# Side-chain changes in a nanobody designed against a DUF4382 protein

The target is a DUF4382 domain-containing protein from Flavipsychrobacter stenotrophus, or possibly one domain of it.

Target sequence: MTLFIWSSCTKAEKNVTEQPTNELLTTVQLKAVNTQDPTDTPSAKWVSIPGGSLDTSNAVLYLKNSAVYDLSVIFLDESKTPASDITADIRARGNYHLVCFGISGALSLGIVPTDHDTNSPSLPIGLRNRVTTNLIGTGNLEVTLHHQPNVKNGDCAPGSIDADVNFRVHVD

Starting nanobody, numbered sequentially like the target: EVQLVESGGGLVQAGGSLRLSCVASGIIISISNMAWYRQPPGNERDWVATIFGGKIDYADSVKGRFTVSRDNAKNTLYLQMNSLEPEDTATYYCWDGNRYIWGQGTLVTVSS

Structure prediction before any mutation:
Amino acid sequence: MTLFIWSSCTKAEKNVTEQPTNELLTTVQLKAVNTQDPTDTPSAKWVSIPGGSLDTSNAVLYLKNSAVYDLSVIFLDESKTPASDITADIRARGNYHLVCFGISGALSLGIVPTDHDTNSPSLPIGLRNRVTTNLIGTGNLEVTLHHQPNVKNGDCAPGSIDADVNFRVHVD
Amino acid sequence: EVQLVESGGGLVQAGGSLRLSCVASGIIISISNMAWYRQPPGNERDWVATIFGGKIDYADSVKGRFTVSRDNAKNTLYLQMNSLEPEDTATYYCWDGNRYIWGQGTLVTVSS
Repeated sequence: MTLFIWSSCTKAEKNVTEQPTNELLTTVQLKAVNTQDPTDTPSAKWVSIPGGSLDTSNAVLYLKNSAVYDLSVIFLDESKTPASDITADIRARGNYHLVCFGISGALSLGIVPTDHDTNSPSLPIGLRNRVTTNLIGTGNLEVTLHHQPNVKNGDCAPGSIDADVNFRVHVD
Repeated sequence: EVQLVESGGGLVQAGGSLRLSCVASGIIISISNMAWYRQPPGNERDWVATIFGGKIDYADSVKGRFTVSRDNAKNTLYLQMNSLEPEDTATYYCWDGNRYIWGQGTLVTVSS
């Protein structure tokens, strides 16, 4: 038995680790495409940049009733030039992340994740979703990004919340 | 306390049919956002179909072959699978999108 059989080989192969601690989640976008009418492509954008104004003027999503949409949830750091694509990082670490949705007010949506991680068994991520509308109304859609290392089980409860943003949604 | 229990899986020859059941307790299926997913052996979990408020939507790979229905009196969701092919081999899961709750799954094996 040797002390270094494993560790010294790994230490000679030591990672140079870049710390991503200066990334800011400034922006959450919702982009939807009506599966029955591809010209119907509603979107919404929530922005909060430190030292600047909170910009929720475009955090409003308009959906048609009795429709089915493919919805993408996009996370960015727009404090950088060019903007940093946090969505790509979340997808790459999908085994530790879950996007969850909270619905309130006079809003009714069926939201089903259509993307998945590589856990065993694999579980949804929620960056891609199928959204169904069946009732006219207006309300709030809360989008939360959960970080669930080693505790992801398909439930929104475990882990911590990396983002918690709200969109106004109109179904008409 | 919320529980989803799938059943009806088994071995079937290509071209055959099966009906899966998902019995729910602790939730009301008729007002829930419900879905079927499947996980082929050694592969990722795939969305199959959704039912919400009377509207049903299917993945392209199963349209015309699979039918979702429910029996509100029995609080049970069904997946009727027709014209089965070997690529339909998977563990099938019922999912409740209101609480993010999964069933335990039922295995479907389609032999050629």

Every structure and outcome described here is computed, and none rests on a binding measurement.

## 1. Positions 34, 56 and 100

Changing methionine 34 to leucine, isoleucine 56 to threonine and tyrosine 100 to phenylalanine is predicted to make the binder much less sticky toward the target. The variant has no reliable docked position. In the parent, the best design so far, Met34 and Ile56 make no consistent target contact. Tyr100, in CDR3, lies against target Cys100 and Cys156 and hydrogen-bonds to the backbone of target Phe101. Phenylalanine lacks the hydroxyl for that bond, although any of the changes could contribute to the decline.

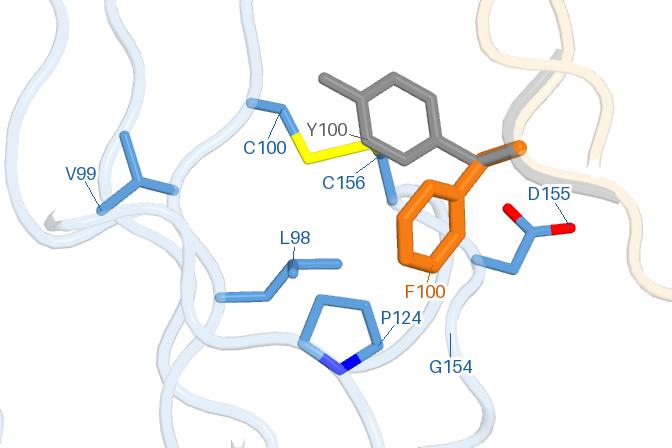
Tyrosine 100 to phenylalanine, overlaid on the parent's pose near target Cys100 and Cys156, with the old side chain gray, the new one orange and target residues blue. Each close-up shows one of several predicted models, with close polar atoms joined by dashes; the text goes by what most predictions agree on, which may be fewer bonds.

## 2. Positions 33, 52 and 57

The next changes are asparagine 33 to glutamine, phenylalanine 52 to glycine and aspartate 57 to arginine. The predicted outcome is a steep decline, with no dependable binding geometry. In the parent, Asn33 touches target Gly110 and hydrogen-bonds to the Ile111 backbone, while Phe52 covers target Ser108, Leu109, Gly110 and Asn134. Binder Asp57 meets target Val68 and forms a salt bridge with Arg130. The variant lengthens the amide, deletes the ring and sets a positive charge opposite another, and these effects cannot be separated.

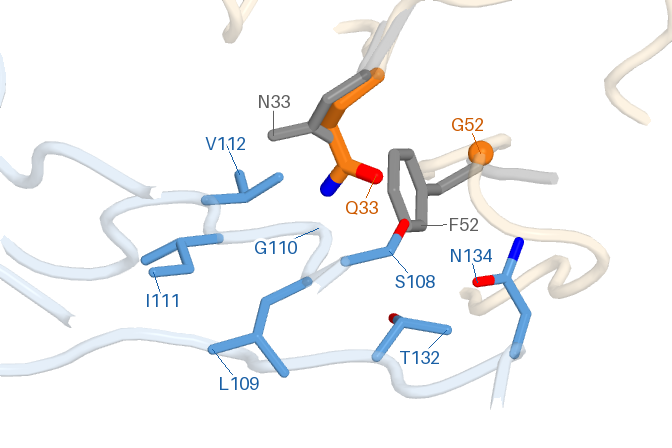
Asparagine 33 to glutamine and phenylalanine 52 to glycine, overlaid on the parent's pose near target Ser108 to Val112 and Asn134.

## 3. Position 100

Tested alone, tyrosine 100 to leucine is expected to fall far behind the parent. The model no longer places the binder with confidence. Leucine is hydrophobic but shorter than tyrosine and cannot hydrogen-bond through its side chain to target Phe101, which may matter in this background.

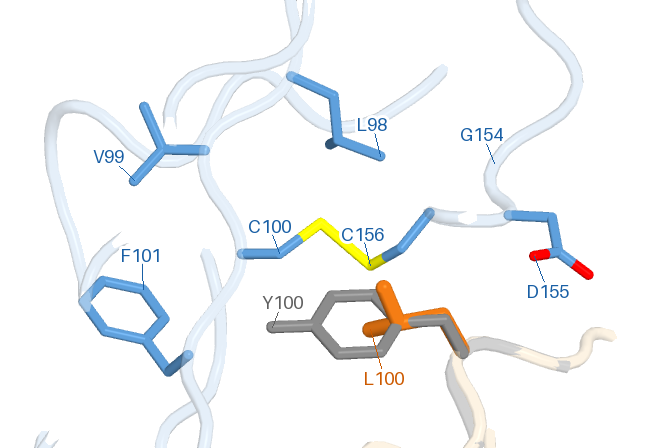
Tyrosine 100 to leucine beside target Cys100, Phe101 and Cys156.

## 4. Position 50

With threonine 50 changed to serine, the binder roughly matches the parent in predicted binding. Thr50, in CDR2, rests against target Val112, whereas serine, a methyl group smaller, only grazes it. Binder Gln39 gains a hydrogen bond to the backbone of target Ser122. The methyl appears dispensable, but the change is not carried forward here.

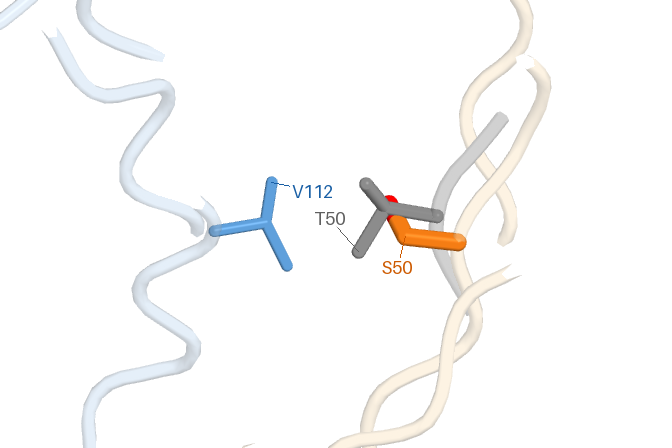
Threonine 50 to serine beside target Val112.

## 5. Position 55

In the model, lysine 55 to leucine leaves the binder much less sticky. Lys55, in CDR2, lies against target Val68 and Thr132. Leucine instead meets Thr132, Thr133 and Asn134, and binder Glu44 gains contact with target Ser122. These contacts do not readily explain so large a loss, though a branched hydrocarbon may suit this polar patch less well than a flexible, charged chain.

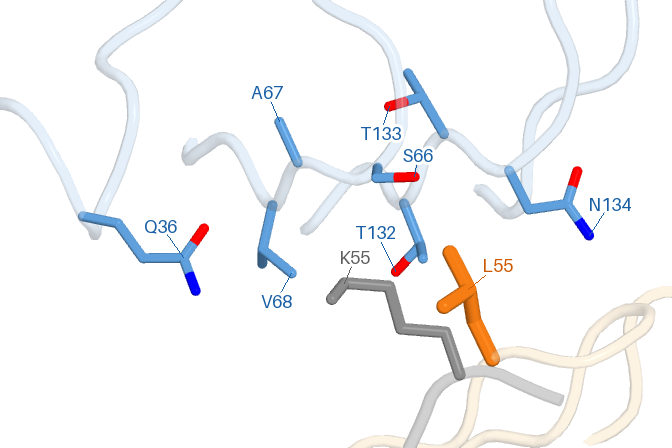
Lysine 55 to leucine near target Val68, Thr132, Thr133 and Asn134.

## 6. Position 57

A single change is made, aspartate 57 to glycine, and predicted binding drops sharply. No trustworthy docking remains. Glycine gives up both the salt bridge to target Arg130 and the contact with Val68, and may loosen the CDR2 backbone. The result suggests that the charge pair helps anchor the binder.

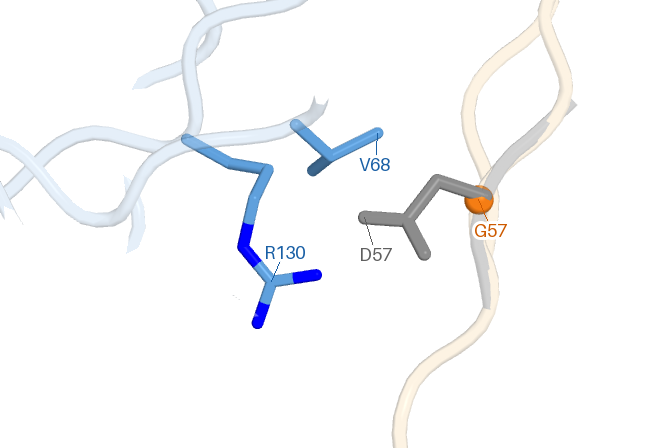
Aspartate 57 to glycine, overlaid on the parent's pose near target Val68 and Arg130.

## 7. Positions 56 and 100

Combining isoleucine 56 to threonine with tyrosine 100 to leucine should put the binder far behind the parent. Its placement on the target is uncertain. Leu100 alone has the same effect, so the variant shows only that Thr56, at a position without steady target contact, does not compensate.

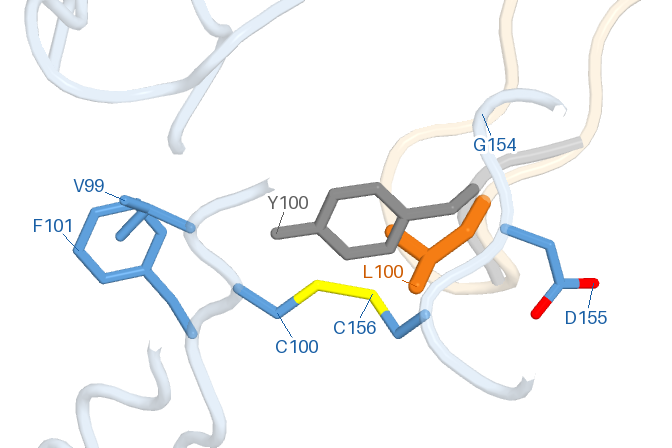
Tyrosine 100 to leucine, overlaid on the parent's pose near target Cys100, Phe101 and Cys156.

## 8. Position 100

With tyrosine 100 changed to serine, the binder is predicted to underperform the parent by a wide margin. It finds no well-defined pose. Serine retains a hydroxyl but is probably too short to reach the target Phe101 backbone or to cover Cys100 and Cys156.

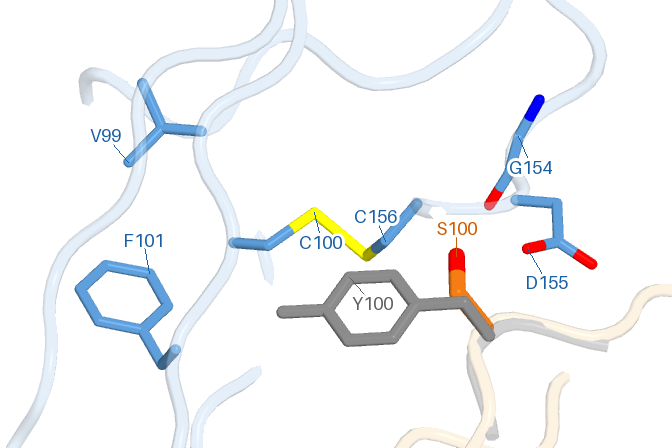
Tyrosine 100 to serine, overlaid on the parent's pose near target Cys100, Phe101 and Cys156.

## 9. Positions 35, 52 and 57

Changing alanine 35 to methionine, phenylalanine 52 to leucine and aspartate 57 to phenylalanine makes the modelled binder far less sticky. The complex cannot be reliably positioned. Ala35, in CDR1, sits against target Val112, where methionine may be too bulky. Position 52 also loses its flat ring, and position 57 loses the charge that pairs with target Arg130. No single cause is isolated.

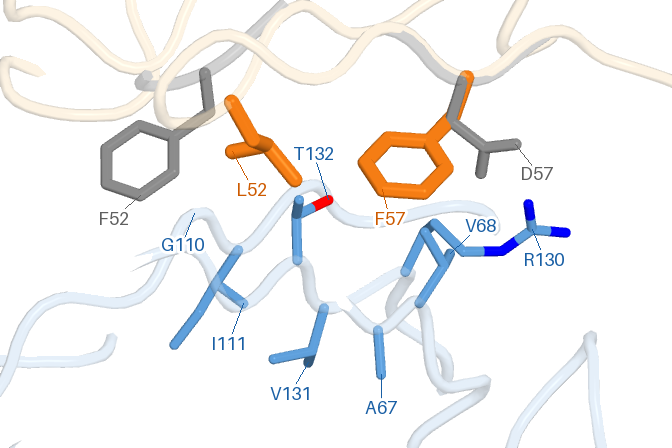
Phenylalanine 52 to leucine and aspartate 57 to phenylalanine, overlaid on the parent's pose near target Val68, Gly110 and Arg130.

## 10. Position 100

The change here is tyrosine 100 to aspartate, and the computed outcome is a large decline. The docking is again unresolved. A short, charged side chain is probably a poor partner for the largely nonpolar target Cys100 and Cys156, and it cannot donate a hydrogen bond as tyrosine does.

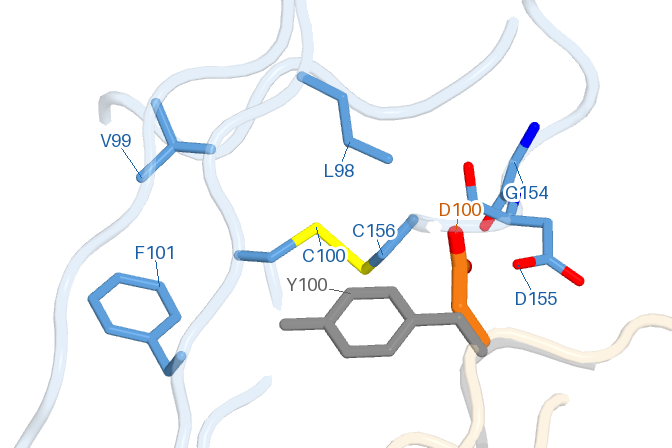
Tyrosine 100 to aspartate, overlaid on the parent's pose near target Cys100, Phe101 and Cys156.

## 11. Position 52

On its own, phenylalanine 52 to leucine is expected to trail the parent badly. No credible binding arrangement emerges. Target Gly110 has no side chain, so a flat ring can lie close to the backbone there while reaching Ser108, Leu109 and Asn134. Leucine's failure suggests that this CDR2 position needs breadth and flatness as well as hydrophobicity.

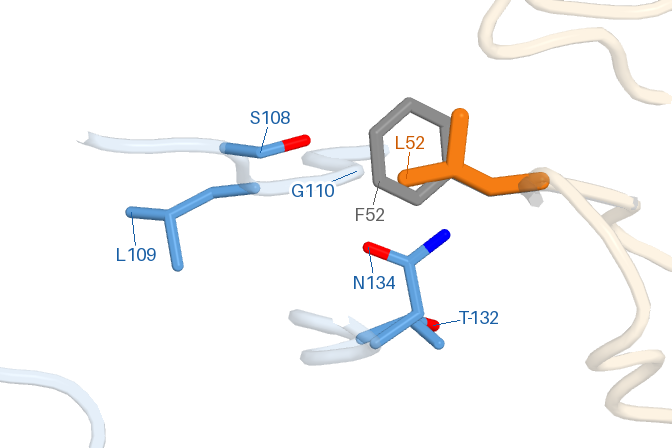
Phenylalanine 52 to leucine, overlaid on the parent's pose near target Ser108, Leu109, Gly110 and Asn134.

## 12. Positions 33, 50 and 100

With asparagine 33 changed to alanine, threonine 50 to serine and tyrosine 100 to leucine, the binder is predicted to outperform the parent. Ala33 keeps the contact with target Gly110 but loses the hydrogen bond to Ile111, and Ser50 rests on target Val112. Leu100 only brushes target Gly154, Asp155 and Cys156. In the framework, Tyr37 and Arg45 replace Glu44 against target His116, with Arg45 adding a backbone hydrogen bond. Binder Gln39 and Trp47 lose contact with target Pro121 and Val112, respectively.

Ser50 alone is neutral and Leu100 alone is strongly unfavorable, so the effects depend on context. Smaller side chains may let the binder settle differently, but Ala33 is never tested alone and cannot take the credit. All three changes are carried forward into the new parent.

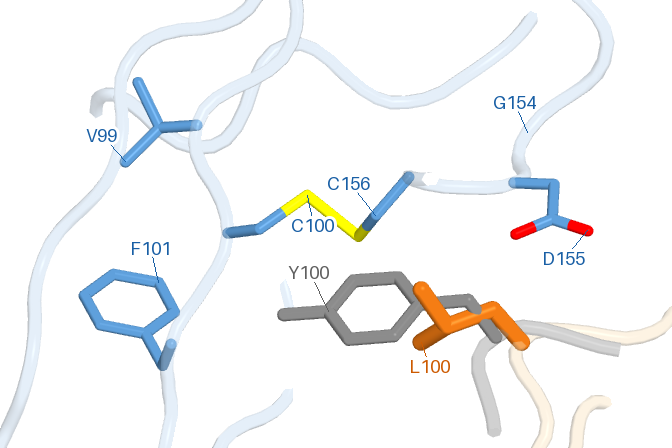
Tyrosine 100 to leucine near target Cys100, Gly154, Asp155 and Cys156.

## 13. Positions 54 and 95

Changing glycine 54 to aspartate and tryptophan 95 to leucine renders the binder stickier in the prediction. Gly54 has no consistent target contact, and Asp54 only skims target Asn134. Trp95, in CDR3, spans target Val112 and Pro113, while leucine keeps just Pro113.

Binder Ala35 now meets target Val112, Gln39 returns to Pro121, and Glu44 takes back His116 from Tyr37 and Arg45. Removing the bulky indole may allow a closer fit, although the two changes are not separated. Both are kept.

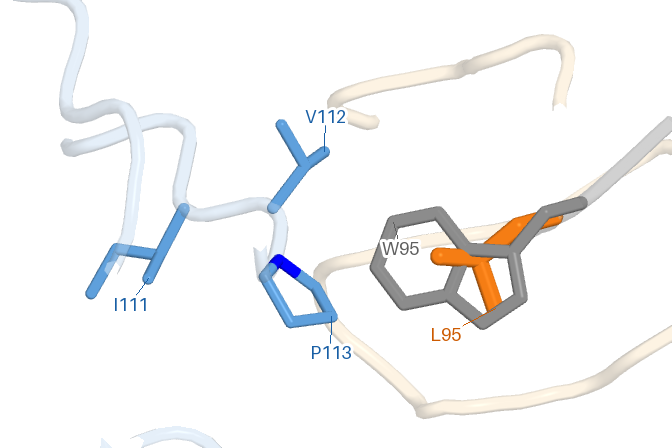
Tryptophan 95 to leucine beside target Ile111, Val112 and Pro113.

## 14. Position 56

Isoleucine 56 to threonine is now applied alone, and predicted binding improves. Neither residue touches the target consistently, so contacts do not explain the gain. Its presence in the poor variants 1 and 7, both of which also replace Tyr100 in the starting design, is no guide to its effect here. Thr56 is carried forward.

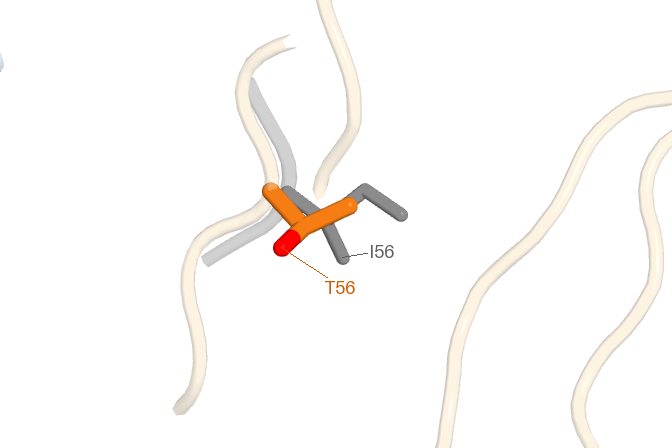
Isoleucine 56 to threonine, with no target residue close enough to be drawn.

## 15. Position 33

Alanine 33 to histidine should come out far behind the parent. The model loses its well-defined binding position. Ala33, in CDR1, lies directly against target Gly110, where an imidazole ring probably lacks room. That reading fits the tolerance of alanine and asparagine and the poor result of the variant containing glutamine.

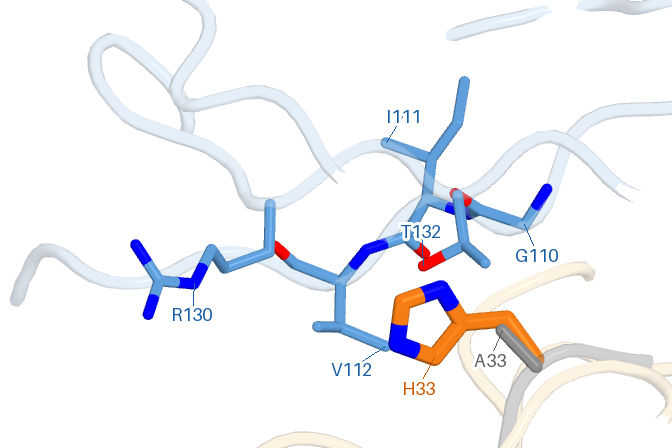
Alanine 33 to histidine, overlaid on the parent's pose near target Gly110, Ile111 and Val112.

## 16. Positions 50, 53 and 54

With serine 50 changed to isoleucine, glycine 53 to asparagine and aspartate 54 to tyrosine, the binder greatly underperforms the parent in the prediction. Ile50 keeps target Val112 and also reaches Arg130. Asn53 presses on target Asn134, which Gly53 only grazes, while Tyr54 loses the light contact that Asp54 makes there. Binder Asn98 loses its hydrogen bond to the backbone of target Leu109. Added bulk in CDR2 may disturb the fit despite the new contacts, but no one change can be blamed.

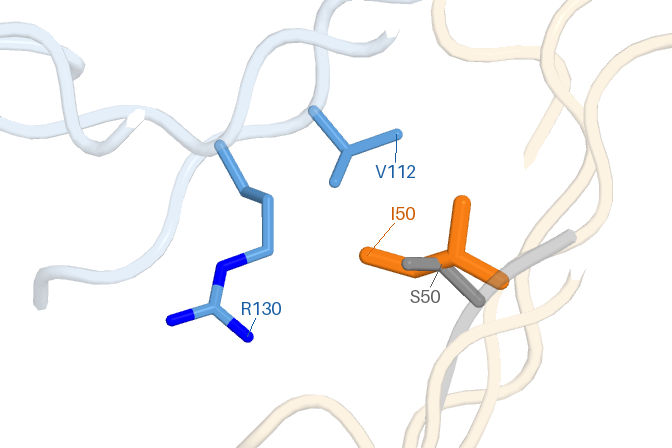
Serine 50 to isoleucine beside target Val112 and Arg130.

## Final design and target preferences

The best design is variant 14, which carries Ala33, Ser50, Asp54, Thr56, Leu95 and Leu100. It is predicted to bind far better than the starting nanobody, with a confidently modelled interface.

Final sequence: EVQLVESGGGLVQAGGSLRLSCVASGIIISISAMAWYRQPPGNERDWVASIFGDKTDYADSVKGRFTVSRDNAKNTLYLQMNSLEPEDTATYYCLDGNRLIWGQGTLVTVSS

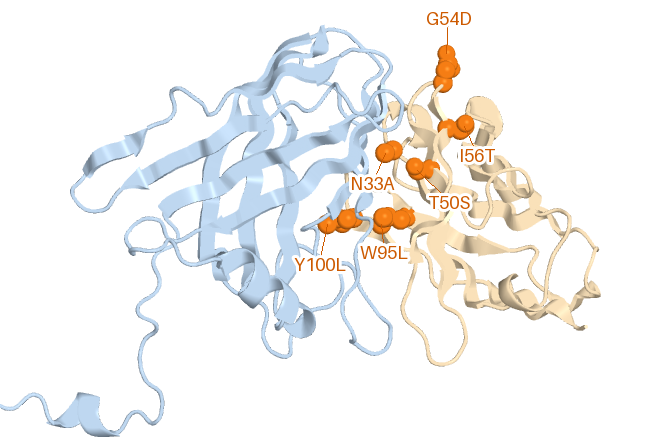
The whole final complex, with the target pale blue, the binder pale orange and side chains that differ from the start as orange spheres.

The predictions favor compact side chains along target Gly110 to Pro113: alanine at binder positions 33 and 35, serine or threonine at 50, and leucine at 95. In CDR2 they favor the aromatic Phe52 over target Ser108 to Gly110, the acidic Asp57 opposite Arg130, and the long, polar Lys55 near Ser66 and Thr132.

In CDR3, Asn98 hydrogen-bonds to the target Leu109 backbone and Leu100 meets Cys156. Position 100 depends on its background: tyrosine is preferred in the starting design, and leucine succeeds only alongside Ala33 and Ser50.

The framework, never varied, supplies the rest. Binder Tyr37 hydrogen-bonds to the target Pro113 backbone and Arg45 to Ser122. Binder Gln39, Glu44 and Trp102 meet target Pro121, His116 and Pro124, respectively, and Trp47 lies against target Thr114 and Arg130.

The predictions argue against bulk at position 33, loss of the ring at 52, leucine at 55, loss of the acid at 57, and enlarging positions 50, 53 and 54 together.